User: A phenylalanine, set just after a proline in a helix, marks a site on a MoaD family protein from Bacteria candidate phyla.

The target is: MAVRVYIPTPFRRATKNKDQVELEAADIRRLLEQLEAEFSGLRGLVRNEQGEVHDHVNIYVNSEAIEALQGLATPLKDGDEVAIIPALAGGR

The starting nanobody is: QVQLQESGGGLVQPGGSLRLSCAASGFTFSDYSMSWVRQAPGEGREWVSYIHWGGNLTYYADSVKGRFTIARDNVKNTLYLLMDSLKSDDTAVYYCARIRLDDPSIGDVDFLDVWGQGTQVTVSS

Folding the sequences together gives this model.
Amino acid sequence: MAVRVYIPTPFRRATKNKDQVELEAADIRRLLEQLEAEFSGLRGLVRNEQGEVHDHVNIYVNSEAIEALQGLATPLKDGDEVAIIPALAGGR
Amino acid sequence: QVQLQESGGGLVQPGGSLRLSCAASGFTFSDYSMSWVRQAPGEGREWVSYIHWGGNLTYYADSVKGRFTIARDNVKNTLYLLMDSLKSDDTAVYYCARIRLDDPSIGDVDFLDVWGQGTQVTVSS
Repeated sequence: MAVRVYIPTPFRRATKNKDQVELEAADIRRLLEQLEAEFSGLRGLVRNEQGEVHDHVNIYVNSEAIEALQGLATPLKDGDEVAIIPALAGGR
Repeated sequence: QVQLQESGGGLVQPGGSLRLSCAASGFTFSDYSMSWVRQAPGEGREWVSYIHWGGNLTYYADSVKGRFTIARDNVKNTLYLLMDSLKSDDTAVYYCARIRLDDPSIGDVDFLDVWGQGTQVTVSS
């Protein structure tokens, strides 16, 4: 039972040059916690110190942005694909 | 040295199609995720599409989903944007941009470090 997480270029070194990783998590919040636990170099890159996703980072579940779903509470199931995609400079 | 150069823009009627190309040189193209970004007259930049450095994962802005296709050819070092069902709202300068390979450490950064000169797409009604 695994969720596949795609790692963007700017975070590539933090995941030791892996473009994708498999993790087990029930929702996006847990997924990000597990990702950061496995790759400590990711701490602060996706989420701020308050656990909120940075405005310059977009997260998708199966091609849907989590803002159109349930945010960090978006549930995950076996075979889901999660993509972390950086936004443009200025992101707004 | 590091260079991106777009081509393929032009004038088309609504409902038409265009294929944009972006030739990359001076760096290892296959190591980088890539994006298309557009800018309409008097507006800010709008992200259009993304293609992952590891292969087939692609993402699109809601405004272009189902109409645009991003693709890459790592042998030819070329990024593509296939645009179908074009609308007047698609009129813009289209830029190819490289997503930086960077230090994971910090913060509020510009993730698009190399830009092409842009190619004009005009959809006239």

How should I read the edits to this binder?

Expert: Every structure and outcome here is computed, with no measured affinity behind it. Numbering runs sequentially along each chain, without an antibody scheme.

User: The first trial changes Trp53 to Phe in CDR2 and Pro104 to Phe in CDR3. What happens?

Expert: The starting binder cannot be placed reliably on the target, so its contacts are unknown. Computed binding stays about level, and neither edit is kept. Phe53 grazes target Thr9 and Phe104 rests on target Pro10 and Phe11, without an evident net benefit.

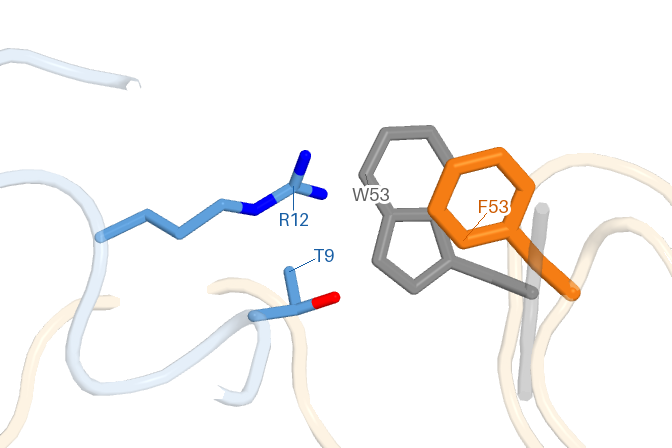
Trp53 to Phe, with the old binder overlaid on the new pose, shows the old side chain in gray, the new in orange, and target Thr9 and Arg12 in blue. The close-ups each come from a single predicted structure, whose polar contacts are dashed; some don't hold up in repeat predictions, and the text doesn't count them.

User: What about Tyr59 to Ser in CDR2 with Ile99 to Asn in CDR3?

Expert: The old contacts are again unknown. This is a predicted loss, so the start remains the best design so far. The variant has no dependable pose either. Both edits remove nonpolar surface, which may matter, but their effects cannot be separated.

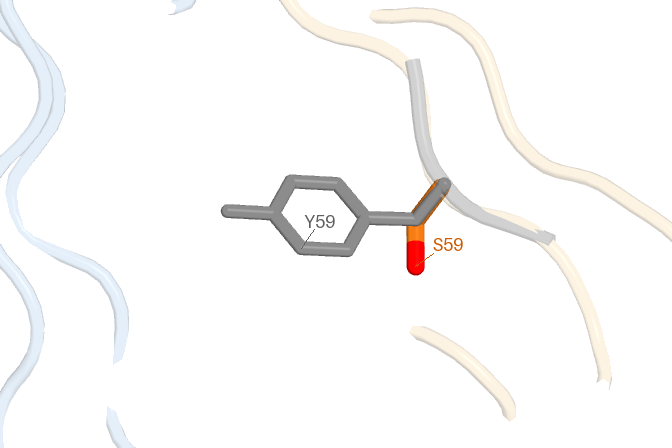
Tyr59 to Ser is shown with the old binder overlaid on the new pose and no target residue near enough to draw.

User: And Leu57 to Ile with Tyr59 to Phe, both in CDR2?

Expert: These edits move a branch and remove a hydroxyl, at positions with no established partners. Computed binding goes down, and both are dropped. With the placement still uncertain, contacts cannot explain why.

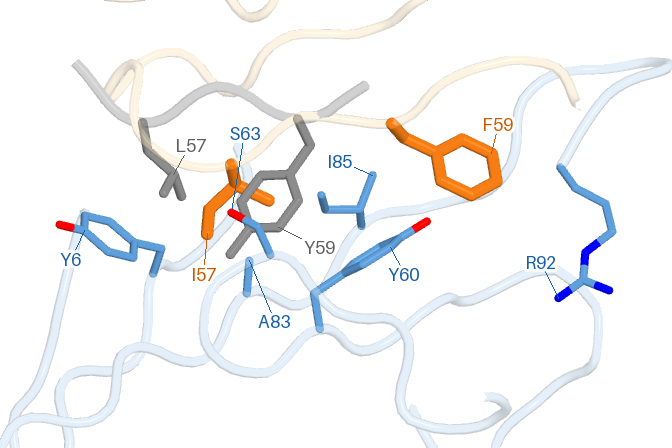
Leu57 to Ile and Tyr59 to Phe appear with target Tyr6, Tyr60, Ser63, Ala83, Ile85 and Arg92.

User: What does Trp53 to Pro do?

Expert: The tryptophan has no known contacts to compare. The edit brings a predicted gain and gives the best design so far. The binder now has a credible pose, though Pro53 only brushes target Thr9. Since phenylalanine here brings no gain in its paired trial, proline may help by removing aromatic bulk or restraining CDR2.

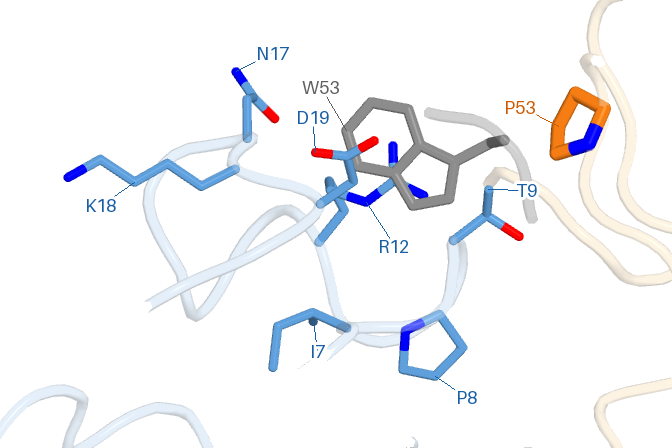
Trp53 to Pro appears with target residues including Pro8, Thr9 and Arg12.

User: With Pro53 in place, how do Tyr59 to Asp and Phe111 to Leu fare?

Expert: Tyr59 lies against the target's strand residues Tyr60, Ala83 and Ile85, while Phe111, in CDR3, nestles among target Pro10, Phe11, His56 and Pro86. The predicted loss is large, and the pair is discarded. No reliable pose remains. A charge on the first patch or poorer filling of the second could be responsible.

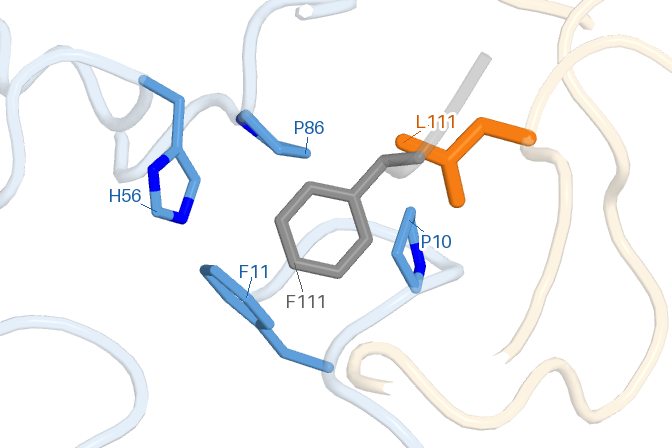
Phe111 to Leu appears with target Pro10, Phe11, His56 and Pro86.

User: Suppose the edits are Tyr59 to Pro and Phe111 to Arg?

Expert: The two rings start on those same patches. This pair is computed to be strongly unfavorable and is not kept. The binder's position becomes uncertain. Proline may distort its own strand, and arginine would bring charge into largely nonpolar surroundings.

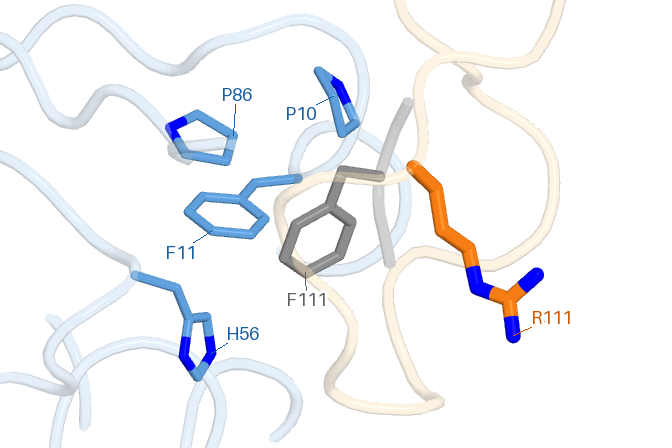
Phe111 to Arg is drawn beside target Pro10, Phe11, His56 and Pro86.

User: And Tyr59 to Asn with Phe111 to His?

Expert: The same aromatic contacts are at stake. Computed binding goes down sharply, so both original residues stay. There is no trustworthy pose to inspect, but two smaller, more polar side chains probably cannot supply the same packing.

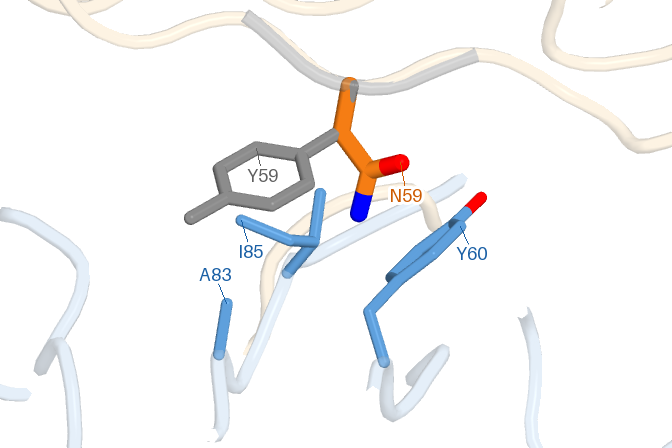
Tyr59 to Asn is overlaid on the earlier pose, beside target Tyr60, Ala83 and Ile85.

User: What happens with Tyr59 to Leu alone?

Expert: Tyrosine covers target Tyr60, Ala83 and Ile85. Replacing it gives a predicted loss, and the edit is dropped. Leucine keeps target Tyr60 and Ile85 but trades Ala83 for Ser63. The pose shifts: binder Ile99 reaches target Leu88, while binder Tyr50 loses target Tyr6 and Pro86. Hydrophobicity alone seems insufficient, perhaps because the ring helps set the binder's orientation.

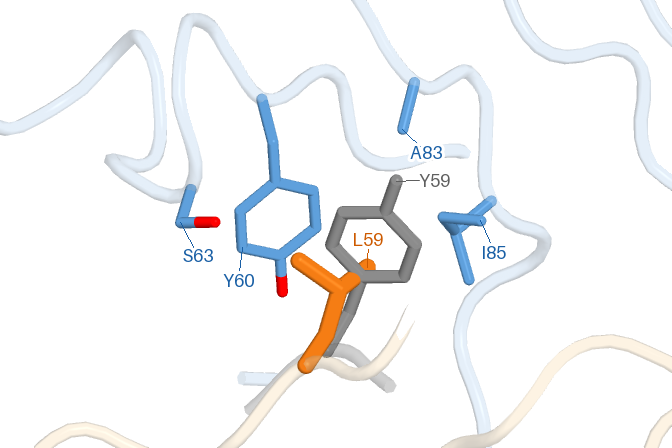
Tyr59 to Leu appears with target Tyr60, Ser63, Ala83 and Ile85.

User: How about Asp110 to Glu in CDR3?

Expert: Asp110 forms a salt bridge with target Arg92. Predicted binding is essentially unchanged, and aspartate stays. The longer glutamate finds no lasting partner, which suggests that the bridge contributes little, as is common for charge pairs exposed to water.

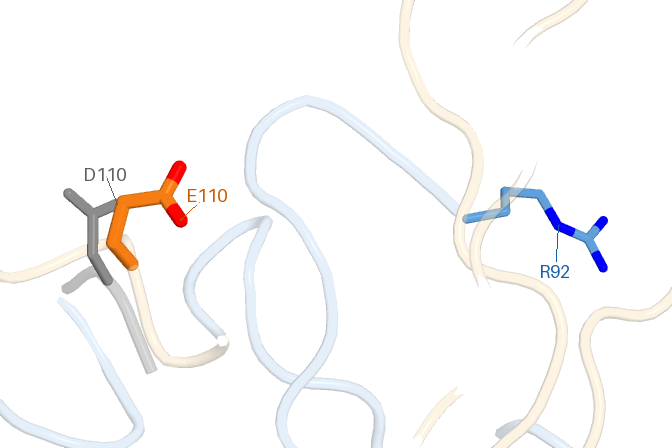
Asp110 to Glu is drawn with target Arg92.

User: What does Phe111 to Thr do by itself?

Expert: The ring sits among target Pro10, Phe11, His56 and Pro86. A large predicted loss follows, so phenylalanine is retained. The variant cannot be placed with confidence. This single edit shows that the position matters on its own, probably because a short, polar side chain cannot span those target rings.

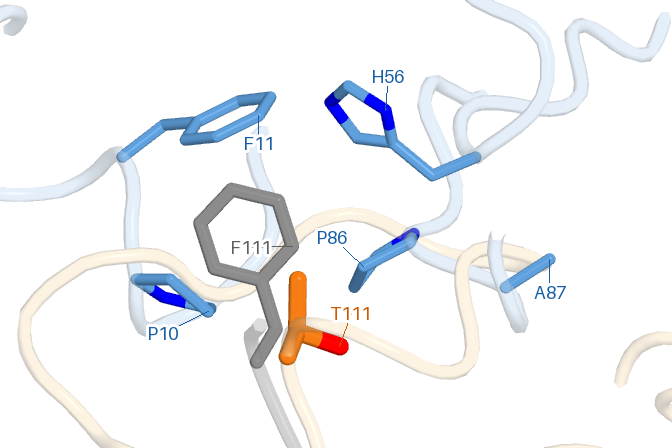
Phe111 to Thr is overlaid on the earlier pose, with target Pro10, Phe11, His56, Pro86 and Ala87.

User: And Ser33 to Asp in CDR1?

Expert: Serine makes only glancing contact with target Tyr6 and Thr9. Computed binding goes up greatly, making Asp33 with Pro53 the best design so far. Aspartate hydrogen-bonds to target Thr9, although binder Leu101 leaves that threonine and binder Asp103 stops packing against target Arg13. The carboxylate probably reaches a partner that serine cannot, and the start of a helix, where Thr9 sits, often suits a negative charge.

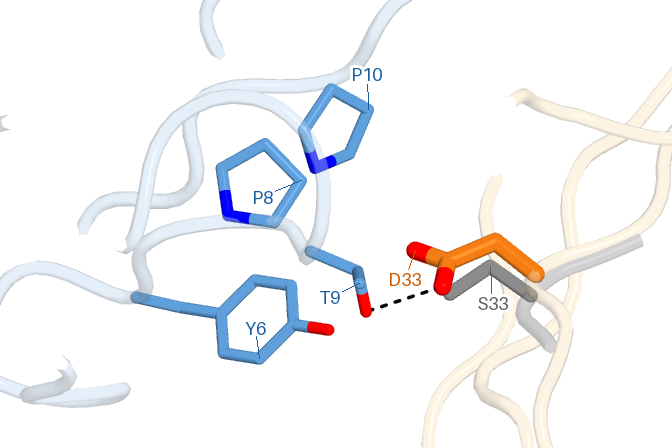
Ser33 to Asp appears with target Tyr6, Pro8, Thr9 and Pro10.

User: On that design, what comes of Gly107 to Ala in CDR3?

Expert: Glycine skims target Gly44, Leu45, His54 and His56. Computed binding holds steady, and the edit is not carried forward. Alanine has no consistent target contact. Elsewhere, binder Asp33 adds a hydrogen bond to the backbone of target Thr9 and binder Lys65 meets target Ser63, yet these bring no clear advantage.

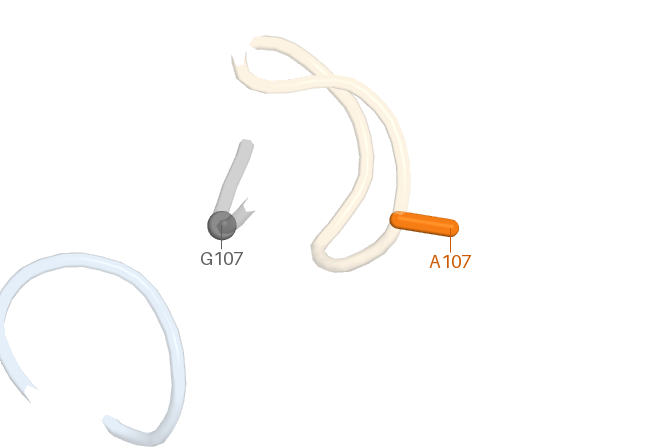
Gly107 to Ala is shown with the old binder overlaid on the new pose and no target residue within drawing range.

User: What about Tyr59 to Asn with Asp108 to Tyr?

Expert: Tyr59 rests on target Tyr60, Ala83 and Ile85, and Asp108, in CDR3, just reaches target His56. The pair is computed to be very unfavorable and is set aside. Asn59 loses target Ala83, while Tyr108 still only grazes the histidine. The binder shifts, gaining CDR1 contacts with target Thr9 and Arg12, but its Trp47 leaves target Tyr60 and Ala87 and its Tyr50 loses the hydrogen bond to target Tyr6. The resemblance to the leucine variant points toward position 59, without clearing Tyr108.

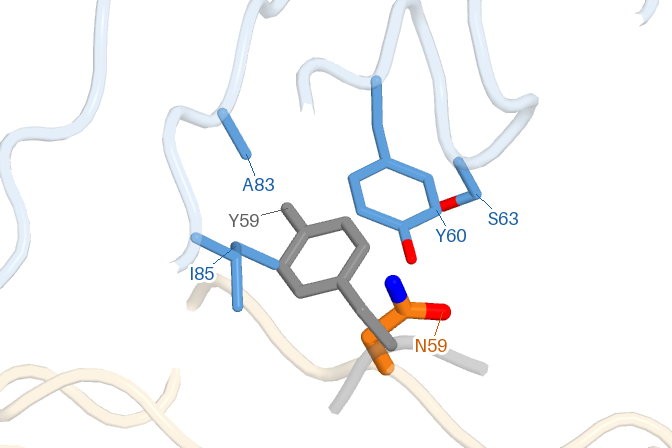
Tyr59 to Asn appears with target Tyr60, Ser63, Ala83 and Ile85.

User: How do Leu57 to Ser and Ile99 to Asn fare?

Expert: Leu57 leans on target Tyr6, and Ile99 on target Pro10 and Pro86. Computed binding goes down steeply, and neither edit stays. Ser57 has no stable contact, and Asn99 keeps only Pro10. Binder Asp33 rearranges its hydrogen bonds, and binder Tyr50 loses its bond to target Tyr6. Reduced nonpolar packing is a likely cause, though neither edit is tested alone.

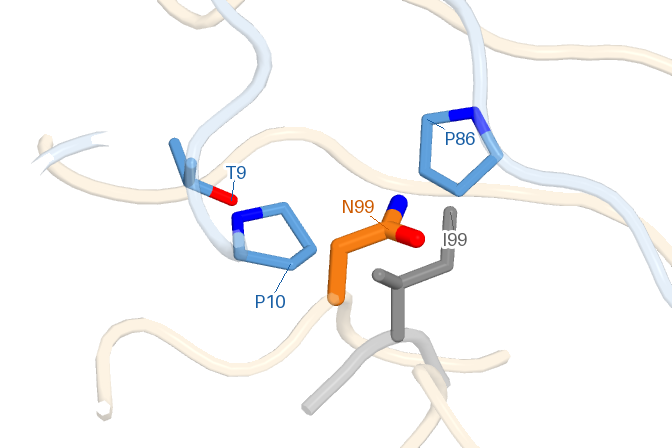
Ile99 to Asn is drawn with target Thr9, Pro10 and Pro86.

User: And Leu112 to Pro in CDR3?

Expert: Leu112 touches Leu88 in a target loop. The result is a large predicted loss, so leucine remains. Proline still touches that residue, but the hydrogen bond from binder Tyr50 to target Tyr6 disappears. Local contacts explain little here; proline may bend the backbone next to binder Phe111.

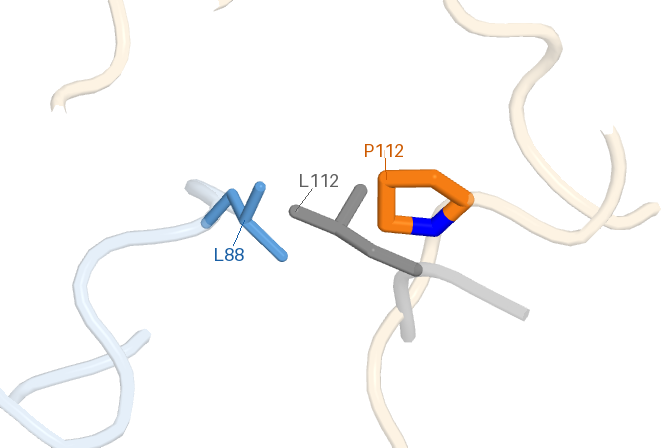
Leu112 to Pro appears beside target Leu88.

User: What does Tyr59 to Leu do now that Asp33 is present?

Expert: Tyrosine still covers target Tyr60, Ala83 and Ile85. This time the predicted loss is large, and the edit is again dropped. Leucine swaps target Ala83 for Ser63 as the binder shifts. Binder Asp33 gains hydrogen bonds to target Thr9 and a salt bridge to target Arg12, but binder Trp47 loses its packing and binder Tyr50 its hydrogen bond. The added polar contacts apparently cannot make up for a poorer fit on the strands.

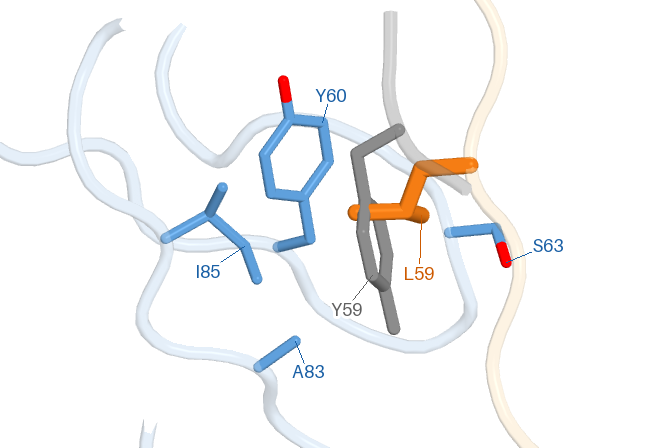
Tyr59 to Leu is drawn with target Tyr60, Ser63, Ala83 and Ile85.

User: What about Asp33 to Tyr?

Expert: Aspartate hydrogen-bonds to target Thr9. The edit is computed to be strongly unfavorable, so Asp33 stays. No dependable pose emerges. Since both serine and aspartate allow one, tyrosine is probably too bulky for this spot.

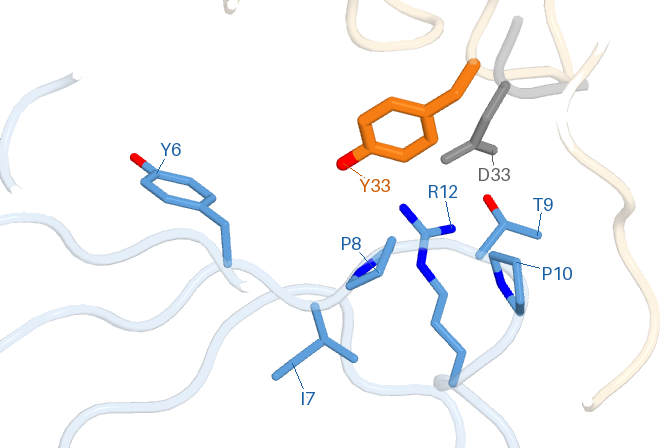
Asp33 to Tyr appears with target Tyr6, Ile7, Pro8, Thr9, Pro10 and Arg12.

User: And Asp103 to Val with Asp108 to Glu, both in CDR3?

Expert: Asp103 lightly brushes target Pro10 and Arg13, as Asp108 does target His56. Together the edits give a predicted gain, and both are kept. Val103 packs against target Pro10, Phe11 and Leu45, and its backbone hydrogen-bonds to that of Pro10. Glu108 has no persistent contact, while binder Phe111 now also reaches target Val57. Valine plausibly suits this nonpolar patch better than a carboxylate, but no trial isolates its share.

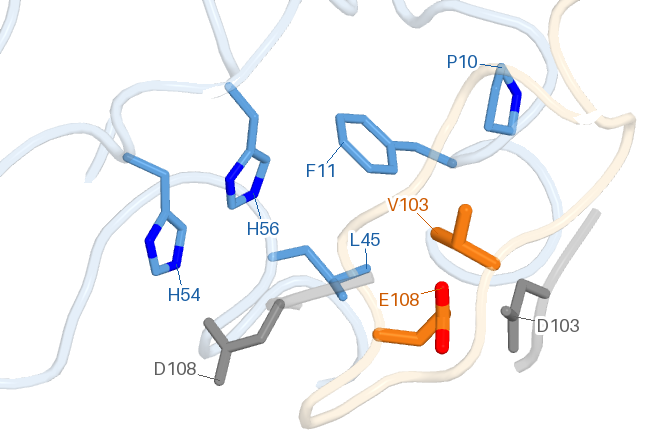
Asp103 to Val and Asp108 to Glu appear with target Pro10, Phe11, Leu45, His54 and His56.

User: Which design is best overall?

Expert: The one combining Ser33 to Asp, Trp53 to Pro, Asp103 to Val and Asp108 to Glu. It shows a large predicted gain over the start, and its interface is modelled with confidence.

Its sequence is: QVQLQESGGGLVQPGGSLRLSCAASGFTFSDYDMSWVRQAPGEGREWVSYIHPGGNLTYYADSVKGRFTIARDNVKNTLYLLMDSLKSDDTAVYYCARIRLDVPSIGEVDFLDVWGQGTQVTVSS

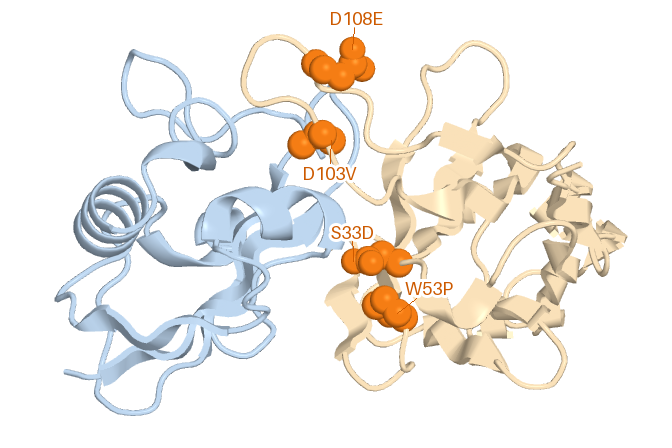
The whole final complex shows the target in pale blue, the binder in pale orange, and side chains that differ from the start as orange spheres.

User: So what does this target want from a binder?

Expert: The predictions favor two aromatic anchors: Tyr59 across target Tyr60, Ala83 and Ile85, and Phe111 among target Pro10, Phe11, His56, Val57 and Pro86. Nonpolar side chains at binder positions 57, 99, 103 and 112 extend that packing, though the evidence for the first three comes from paired edits. Binder Trp47 and Tyr50 are never edited, but their contacts weaken in several predicted losses. Position 33 favors a compact hydrogen-bond acceptor for target Thr9, and position 53 favors proline over an aromatic ring.

At the edges, binder Lys65 and Asp102 form modelled salt bridges with target Glu64 and Arg13, whose value is untested, and modest edits at binder positions 107 and 110 make little difference. The predictions argue against shrinking either anchor or replacing it with a strongly polar residue, crowding position 33, or putting proline at position 112.